Biochemist: The target is the ACB domain of rice acyl-CoA-binding domain-containing protein 3: LQEDFEEYAEKVKTLPESTSNEDKLILYGLYKQATVGDVNTSRPGIFAQRDRAKWDAWKAVEGKSKEEAMSDYITKVKQLQEEAAA

The starting antibody Fv, with heavy (HC) and light (LC) chains each numbered sequentially, is: VH: EVQLVESGGGLVQPGGSLRLSCAASGFTFDLYETNWVRQAPGKGLEWVGEISDPVGSITTHYAESVKGRFTISRDDSKNSLYLQMNSLKTEDTAVYYCARIEWTITLSFKFIEVSAPWGQGTTVTVSS VL: DIVMTQTPLSLSVTPGQPASISCKSSQSLLNSDGSNDLNWVLQKPGQSPQRLIYEASKRSSGVPDRFSGSGSGTDFTLKISRVEAEDVGVYYCMQVLRPLTFGQGTKLEIK

A model of the two together, with the target as the first chain:
């Protein structure tokens, strides 16, 4: 699983630039959950909208095991690759 | 070809009300802020307020000079934003612009500013 | 609020000569990813503002390469290597780290 996760963390770079911000934030949250675990910082201030978007994406996957987050990350990258090929 | 078009400006007496509209088209990004900015005759640009919805949690903020008098709202079915202006003062006389900043996130999770379009403005005159 | 201070407030330039505009912010505009949230906008006579430079140094699409931006943190500069007649208008620096604030504007005129 760890080796597959690292493979897909490289393969994510083959996704087109047109991949949505929502999907990129989902990938970010899963990546942080897979590599760090549960969110461990305070939510950024109200004027830090971009940092908040990242934090909220990580918070949204709080509670997933690192292994579950790795698996979900791989699945998400595969889904996006298939959508880009269509 | 992001476009913003303001409307609803006019002449109003002090203490009156006016509602401005900003019609948006051509937007494809889901991470952005929209701002109301005004420019008094012969003066520089002044921020009035913003509305943002980066993750479906709408927030609004206002300059101190307009708090309690101005309200920003949106109608997603019409791709439009509104500025409701109440208790207008002569110092509110200006051209009002809507201005938007759009970002994207790279696959290495860095933010890049994609576009910063401005509308052509609508004129509000507050006088007796 | 982040205060933006722009100098000079007015320039009169012979065509073909360089121009330089300074912008200082009361707080750092440097993001955690190393980018600066500083834009330069031009408002030509009778027009709305339009973006010239973003992230302190990147030119918007269609902006001639005679325009360049530099600086980081609190000190930023816009340079025009050779001023042309179509460059007349008011130049504003604008920070986008927090709700927008603007410099006072620099009016550029041709001698």
């Amino acid at each position: 699983l760890q080796e597959d996760f690292e493979e897909y963390a490289e393969k994510v770079k083959t996704l087109p630039e047109s991949t949505s911000n929502e999907d990129k934030l989902i990938l970010y949250g899963l990546y942080k959950q897979a590599t760090v675990g549960d969110v461990n910082t305070s939510r950024p201030g109200i004027f830090a909208q971009r940092d908040r978007a990242k934090w909220d994406a990580w918070k949204a996957v709080e509670g997933k095991s690192k292994e579950e987050a790795m698996s979900d990350y791989i699945t998400k990258v595969k889904q996006l690759q298939e959508e880009a090929a269509a | 070809e992001v476009q913003l078009v303001e409307s609803g400006g006019g002449l109003v007496q002090p203490g009156g009300s006016l509602r401005l509209s900003c019609a948006a088209s051509g937007f494809t990004f889901d991470l952005y802020e929209t701002n109301w900015v005004r420019q008094a005759p012969g003066k520089g640009l002044e921020w009035v307020g913003e509305i943002s919805d980066p993750v479906g949690s709408i927030t609004t903020h206002y300059a101190e000079s307009v708090k309690g008098r101005f309200t920003i709202s949106r109608d997603d079915s019409k791709n439009s934003l509104y500025l409701q202006m109440n208790s207008l003062k002569t110092e509110d006389t200006a051209v009002y612009y809507c201005a938007r900043i759009e970002w994207t996130i790279t696959l290495s999770f860095k933010f890049i500013e994609v576009s910063a379009p401005w509308g052509q403005g609508t004129t509000v005159t507050v006088s007796s | 609020d982040i205060v933006m201070t722009q100098t000079p407030l007015s320039l009169s330039v012979t065509p073909g000569q360089p121009a330089s505009i300074s912008c200082k912010s009361s707080q750092s505009l440097l993001n955690s990813d190393g980018s600066n949230d500083l834009n330069w906008v031009l408002q030509k006579p009778g027009q709305s503002p339009q973006r010239l430079i973003y992230e302190a140094s990147k030119r918007s699409s269609g902006v001639p390469d005679r325009f360049s931006g530099s600086g980081s943190g609190t000190d930023f500069t816009l340079k025009i290597s050779r001023v042309e007649a179509e460059d007349v208008g008011v130049y504003y620096c604008m920070q986008v780290l927090r709700p927008l604030t603007f410099g006072q504007g620099t009016k550029l005129e041709i001698k």

Structural biologist: All structures and binding effects here are predictions from modelled interfaces, not measurements.

Biochemist: What does HC Leu107Gln do? That CDR-H3 leucine rests against target Leu15 and Lys24.

Structural biologist: Predicted affinity falls, so the starting design remains the incumbent. The glutamine shifts to target Val12 and Lys13 and hydrogen-bonds to the Leu15 backbone, while HC Thr104 loses its bond to target Asn21. New polar contacts apparently cannot replace the leucine's nonpolar fit.

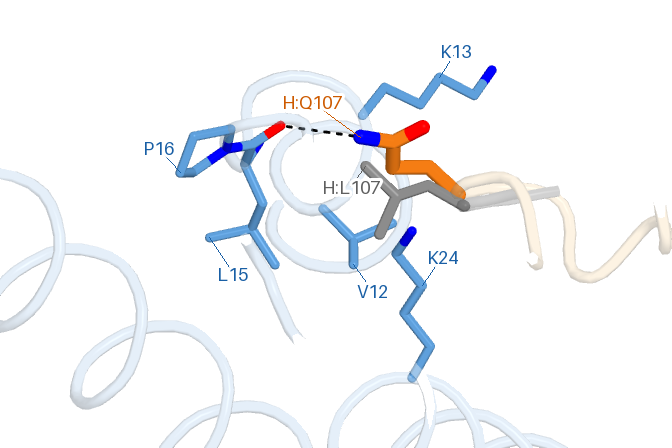
HC Leu107Gln, with the old side chain gray, the new one orange, and target Val12, Lys13, Leu15, Pro16 and Lys24 blue. These views use one predicted model apiece and draw its polar contacts as dashes; the description keeps to bonds found in a majority of the models.

Biochemist: Nearby, HC Ile105 lies against target Lys24 and Leu25, and its backbone hydrogen-bonds to Asn21 and Lys24. How does Ile105Val fare?

Structural biologist: It is predicted to destabilize the complex greatly and is dropped. The valine cannot be placed reliably in this mutant, so the contacts offer no explanation.

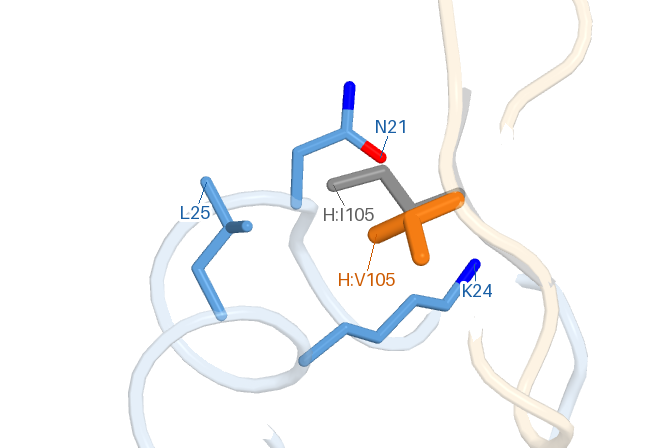
HC Ile105Val beside target Asn21, Lys24 and Leu25.

Biochemist: And HC Thr106Asp, where the threonine only grazes target Lys24?

Structural biologist: Predicted affinity is essentially unchanged, and the incumbent stays. Despite its opposite charge, the aspartate also just brushes that lysine, probably too loosely to matter. Hydrogen bonds gained elsewhere with target Gln49 bring no evident benefit.

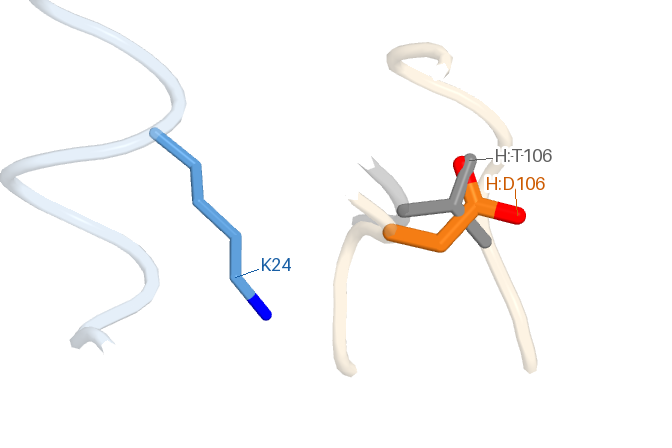
HC Thr106Asp with target Lys24.

Biochemist: In CDR-H2, HC Pro54 has no consistent contact with the target. What about Pro54Phe?

Structural biologist: Predicted affinity rises sharply, and this mutant becomes the incumbent. The ring settles against target Gln49, Arg50 and Ala53, while HC Val55 reaches target Glu22 and HC Thr59 meets target Gln49. Even polar side chains have hydrocarbon stems, and the phenylalanine probably covers these along with the alanine's methyl group.

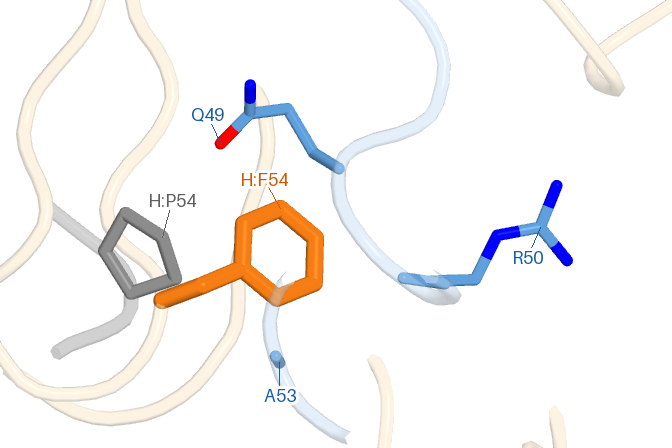
HC Pro54Phe with target Gln49, Arg50 and Ala53.

Biochemist: With that ring on target Gln49, Arg50 and Ala53, what does HC Phe54Tyr do?

Structural biologist: Predicted affinity is slightly lower, so phenylalanine stays. Tyrosine covers the same residues, but HC Thr59 leaves target Gln49 and LC Ser32 loses its hydrogen bond to target Asp51, although other contacts form. Either ring seems to fit, with the hydroxyl perhaps unsettling its surroundings a little.

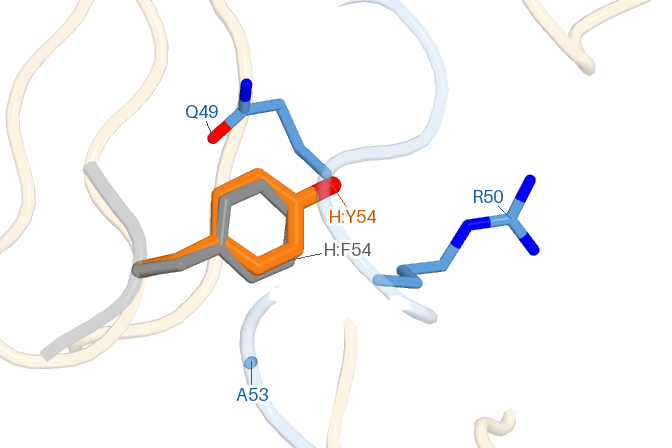
HC Phe54Tyr beside target Gln49, Arg50 and Ala53.

Biochemist: HC Trp103, in CDR-H3, leans on target Arg50. What happens with Trp103Tyr?

Structural biologist: The swap is predicted to be damaging and is not kept. Tyrosine still meets the arginine, but contacts slip elsewhere, including HC Phe54 with target Ala53 and LC Ser32 with target Asp51. The larger indole may help brace the neighbouring loops.

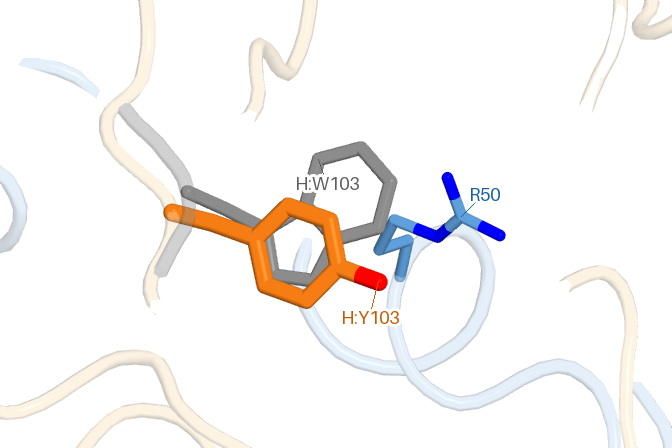
HC Trp103Tyr with target Arg50.

Biochemist: What of HC Phe29Ser/Ile105Val? Phe29, in CDR-H1, has no lasting target contact, while Ile105 still engages target Asn21, Lys24 and Leu25.

Structural biologist: The pair is predicted to stabilize the complex, and both swaps join the incumbent. HC Val105 keeps the isoleucine's packing and backbone hydrogen bonds, and HC Ser29 skims target Asn21. HC Leu107 also reaches target Lys13, and LC Asp33 forms a salt bridge with target Lys54. Valine alone was predicted to be very damaging in the starting design, so its effect seems to depend on context. With HC Phe54 now present too, neither swap can take the credit separately.

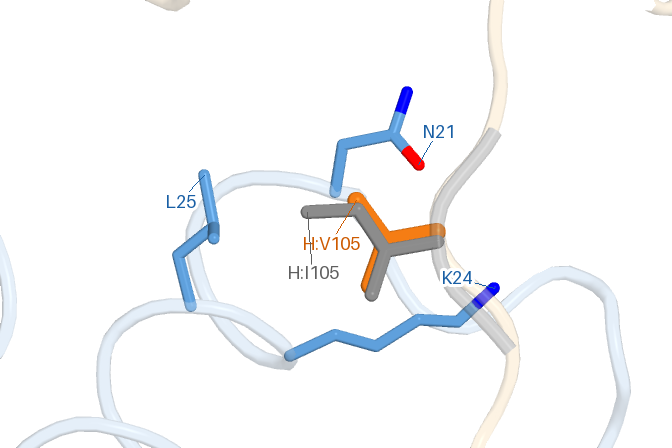
HC Ile105Val with target Asn21, Lys24 and Leu25.

Biochemist: HC Thr104 hydrogen-bonds to target Asn21. How does Thr104Ser compare?

Structural biologist: It is predicted to be tolerated, without displacing the incumbent. Serine makes the same bond, which suggests that threonine's methyl group contributes little.

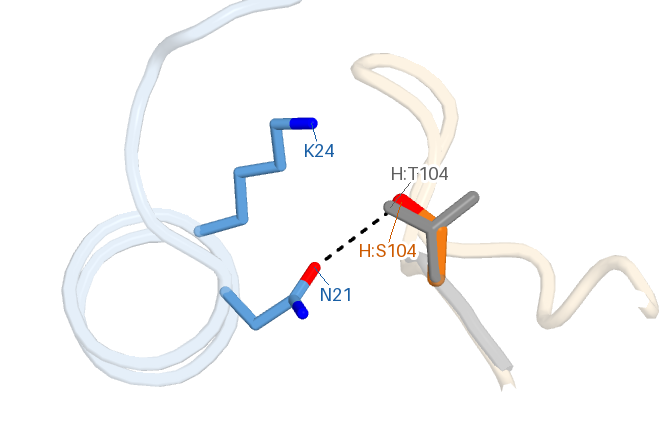
HC Thr104Ser near target Asn21 and Lys24.

Biochemist: And HC Thr106Gly/LC Arg98Ser? The threonine brushes target Lys24, and the CDR-L3 arginine lies against target Phe47.

Structural biologist: Predicted affinity falls, and neither is carried forward. The glycine makes only glancing contact with target Glu17 and Lys24, the serine hardly reaches Phe47, and HC Leu107 comes off target Lys24. A more flexible CDR-H3 or poorer cover of the phenylalanine could be responsible; this mutant cannot separate them.

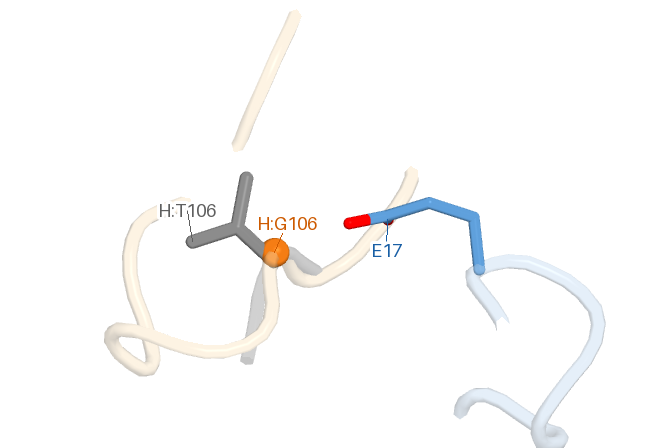
HC Thr106Gly with target Glu17.

Biochemist: What about HC Thr104Ala/Phe109Leu? The threonine bonds to target Asn21, while the phenylalanine nestles against target Lys24, Leu27 and Tyr28, its backbone hydrogen-bonded to Lys54.

Structural biologist: Together they are predicted to destabilize the complex, so the incumbent stands. Alanine loses the hydrogen bond to target Asn21. Leucine keeps the backbone bond and much of the packing but no longer reaches target Leu27. The missing hydroxyl, the missing ring or both may explain the loss.

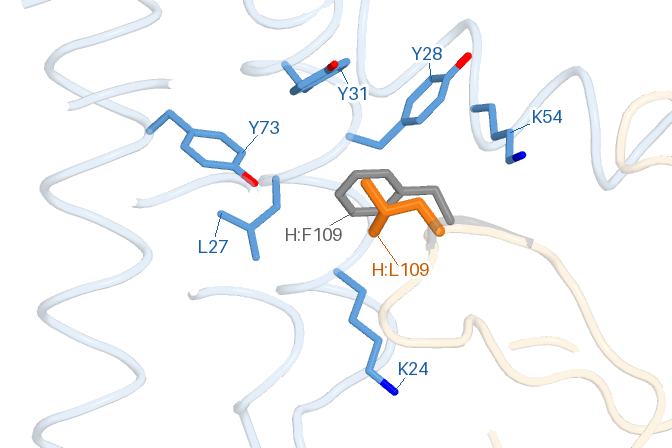
HC Phe109Leu among target Lys24, Leu27, Tyr28, Tyr31, Lys54 and Tyr73.

Biochemist: In CDR-H1, HC Asp30 also hydrogen-bonds to target Asn21. What does Asp30Ser do?

Structural biologist: Predicted affinity holds about level, and aspartate stays. Serine preserves the bond, so this neutral amide partner apparently does not require a negative charge.

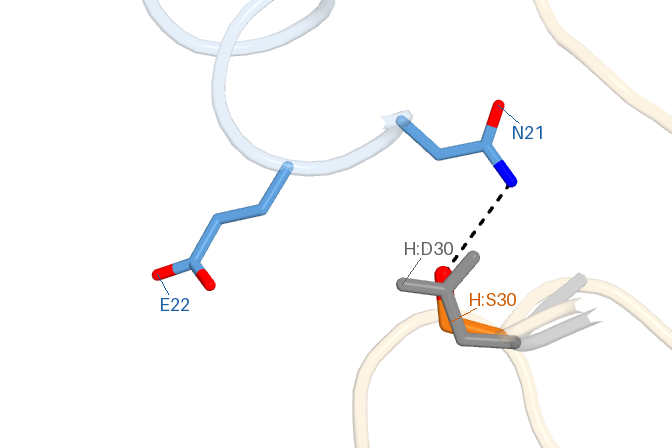
HC Asp30Ser beside target Asn21 and Glu22.

Biochemist: How about HC Ser108Asp, at a CDR-H3 position with no persistent target contact?

Structural biologist: That swap is predicted to be neutral and is not adopted. Aspartate finds no regular partner either, which probably explains why its charge makes so little difference.

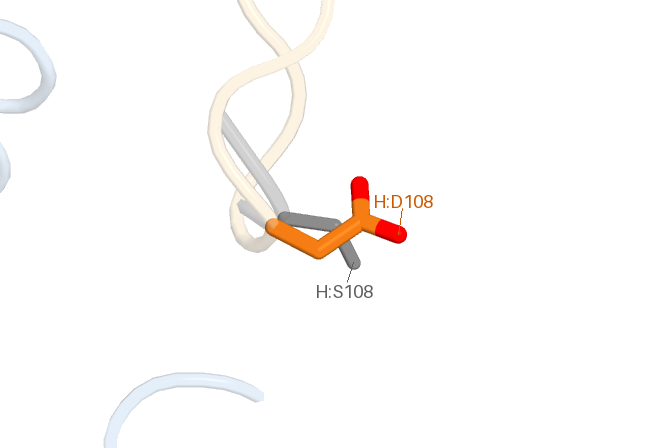
HC Ser108Asp, with no target residue close enough to be drawn.

Biochemist: What happens with HC Thr106Asp/Phe111Asp? The threonine skims target Lys24, and the CDR-H3 phenylalanine rests on target Arg50 and Lys54.

Structural biologist: Predicted affinity is far lower, and the mutant is discarded. HC Asp106 still scarcely meets target Lys24. HC Asp111 stays against target Arg50 and forms salt bridges with it and Lys54, but sits near the like-charged Asp51. HC Thr59 and His61 also lose target Ile46. Since Thr106Asp alone was neutral, albeit in the starting design, Phe111Asp is the likelier cause. The salt bridges probably cannot repay the repulsion, the lost ring and the cost of stripping water from a carboxylate.

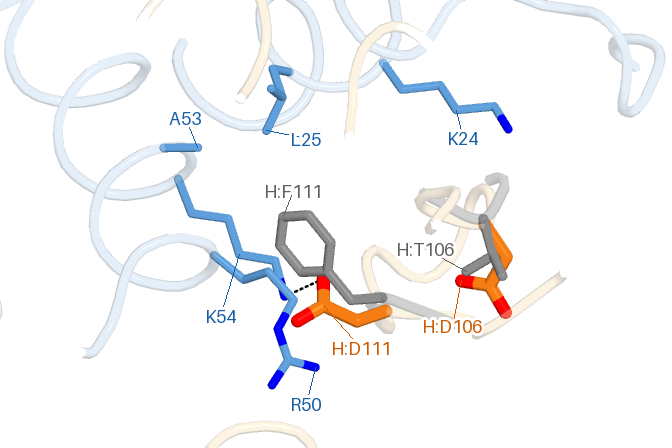
HC Thr106Asp/Phe111Asp with target Lys24, Leu25, Arg50, Ala53 and Lys54.

Biochemist: In CDR-H2, HC Val55 sits against target Glu22. What does Val55Leu do?

Structural biologist: It is predicted to be slightly advantageous, and this mutant becomes the incumbent. Leucine meets the same glutamate, while HC Phe54 loses touch with target Ala53. The longer side chain may fit a little better, but the contacts do not clearly explain the gain.

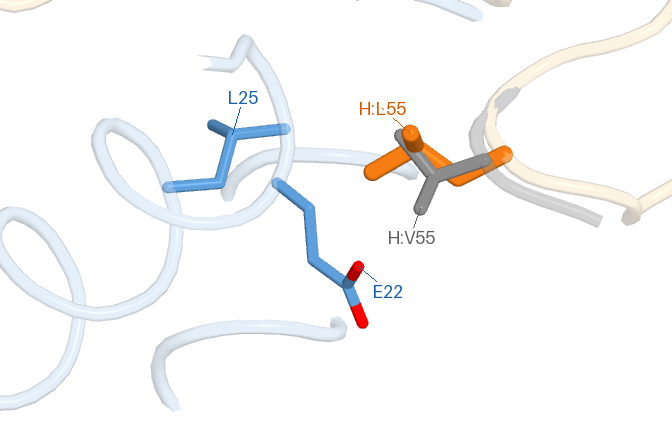
HC Val55Leu near target Glu22 and Leu25.

Biochemist: Which design comes out best overall?

Structural biologist: The one carrying HC Phe29Ser/Pro54Phe/Val55Leu/Ile105Val. Its interface is confidently modelled, and its predicted affinity is far higher than the starting design's: VH: EVQLVESGGGLVQPGGSLRLSCAASGFTSDLYETNWVRQAPGKGLEWVGEISDFLGSITTHYAESVKGRFTISRDDSKNSLYLQMNSLKTEDTAVYYCARIEWTVTLSFKFIEVSAPWGQGTTVTVSS VL: DIVMTQTPLSLSVTPGQPASISCKSSQSLLNSDGSNDLNWVLQKPGQSPQRLIYEASKRSSGVPDRFSGSGSGTDFTLKISRVEAEDVGVYYCMQVLRPLTFGQGTKLEIK

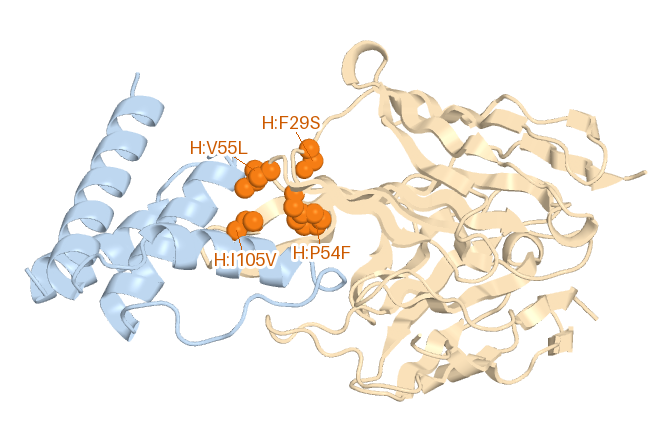
The final complex, with the target pale blue, the binder pale orange and side chains that differ from the start as orange spheres.

Biochemist: So what does this target want from a binder?

Structural biologist: The predictions favor aromatic cover around target Gln49, Arg50 and Lys54. That means phenylalanine at HC 54, the clearest single gain, with tryptophan at HC 103 and probably phenylalanine at HC 111. Around target Lys24 they favor nonpolar side chains: leucine at HC 107, probably phenylalanine at HC 109, and isoleucine or, depending on context, valine at HC 105, with its backbone hydrogen bonds intact. Leucine has a slight edge at HC 55, and small hydrogen-bonding residues at HC 30 and 104 suit target Asn21.

The modelled interface also includes HC His61 and LC Pro99 against target Phe47, and salt bridges from LC Asp33 and Asp37 to target Lys54 and Arg50 respectively, though no swap tests these positions.

The predictions argue against making HC 107 polar, shrinking the contacting CDR-H3 rings, or pairing glycine at HC 106 with serine at LC 98. Nor do they reward adding acids simply because the site is rich in basic residues: aspartate brings nothing at HC 106 or 108 and appears very costly in place of the ring at HC 111.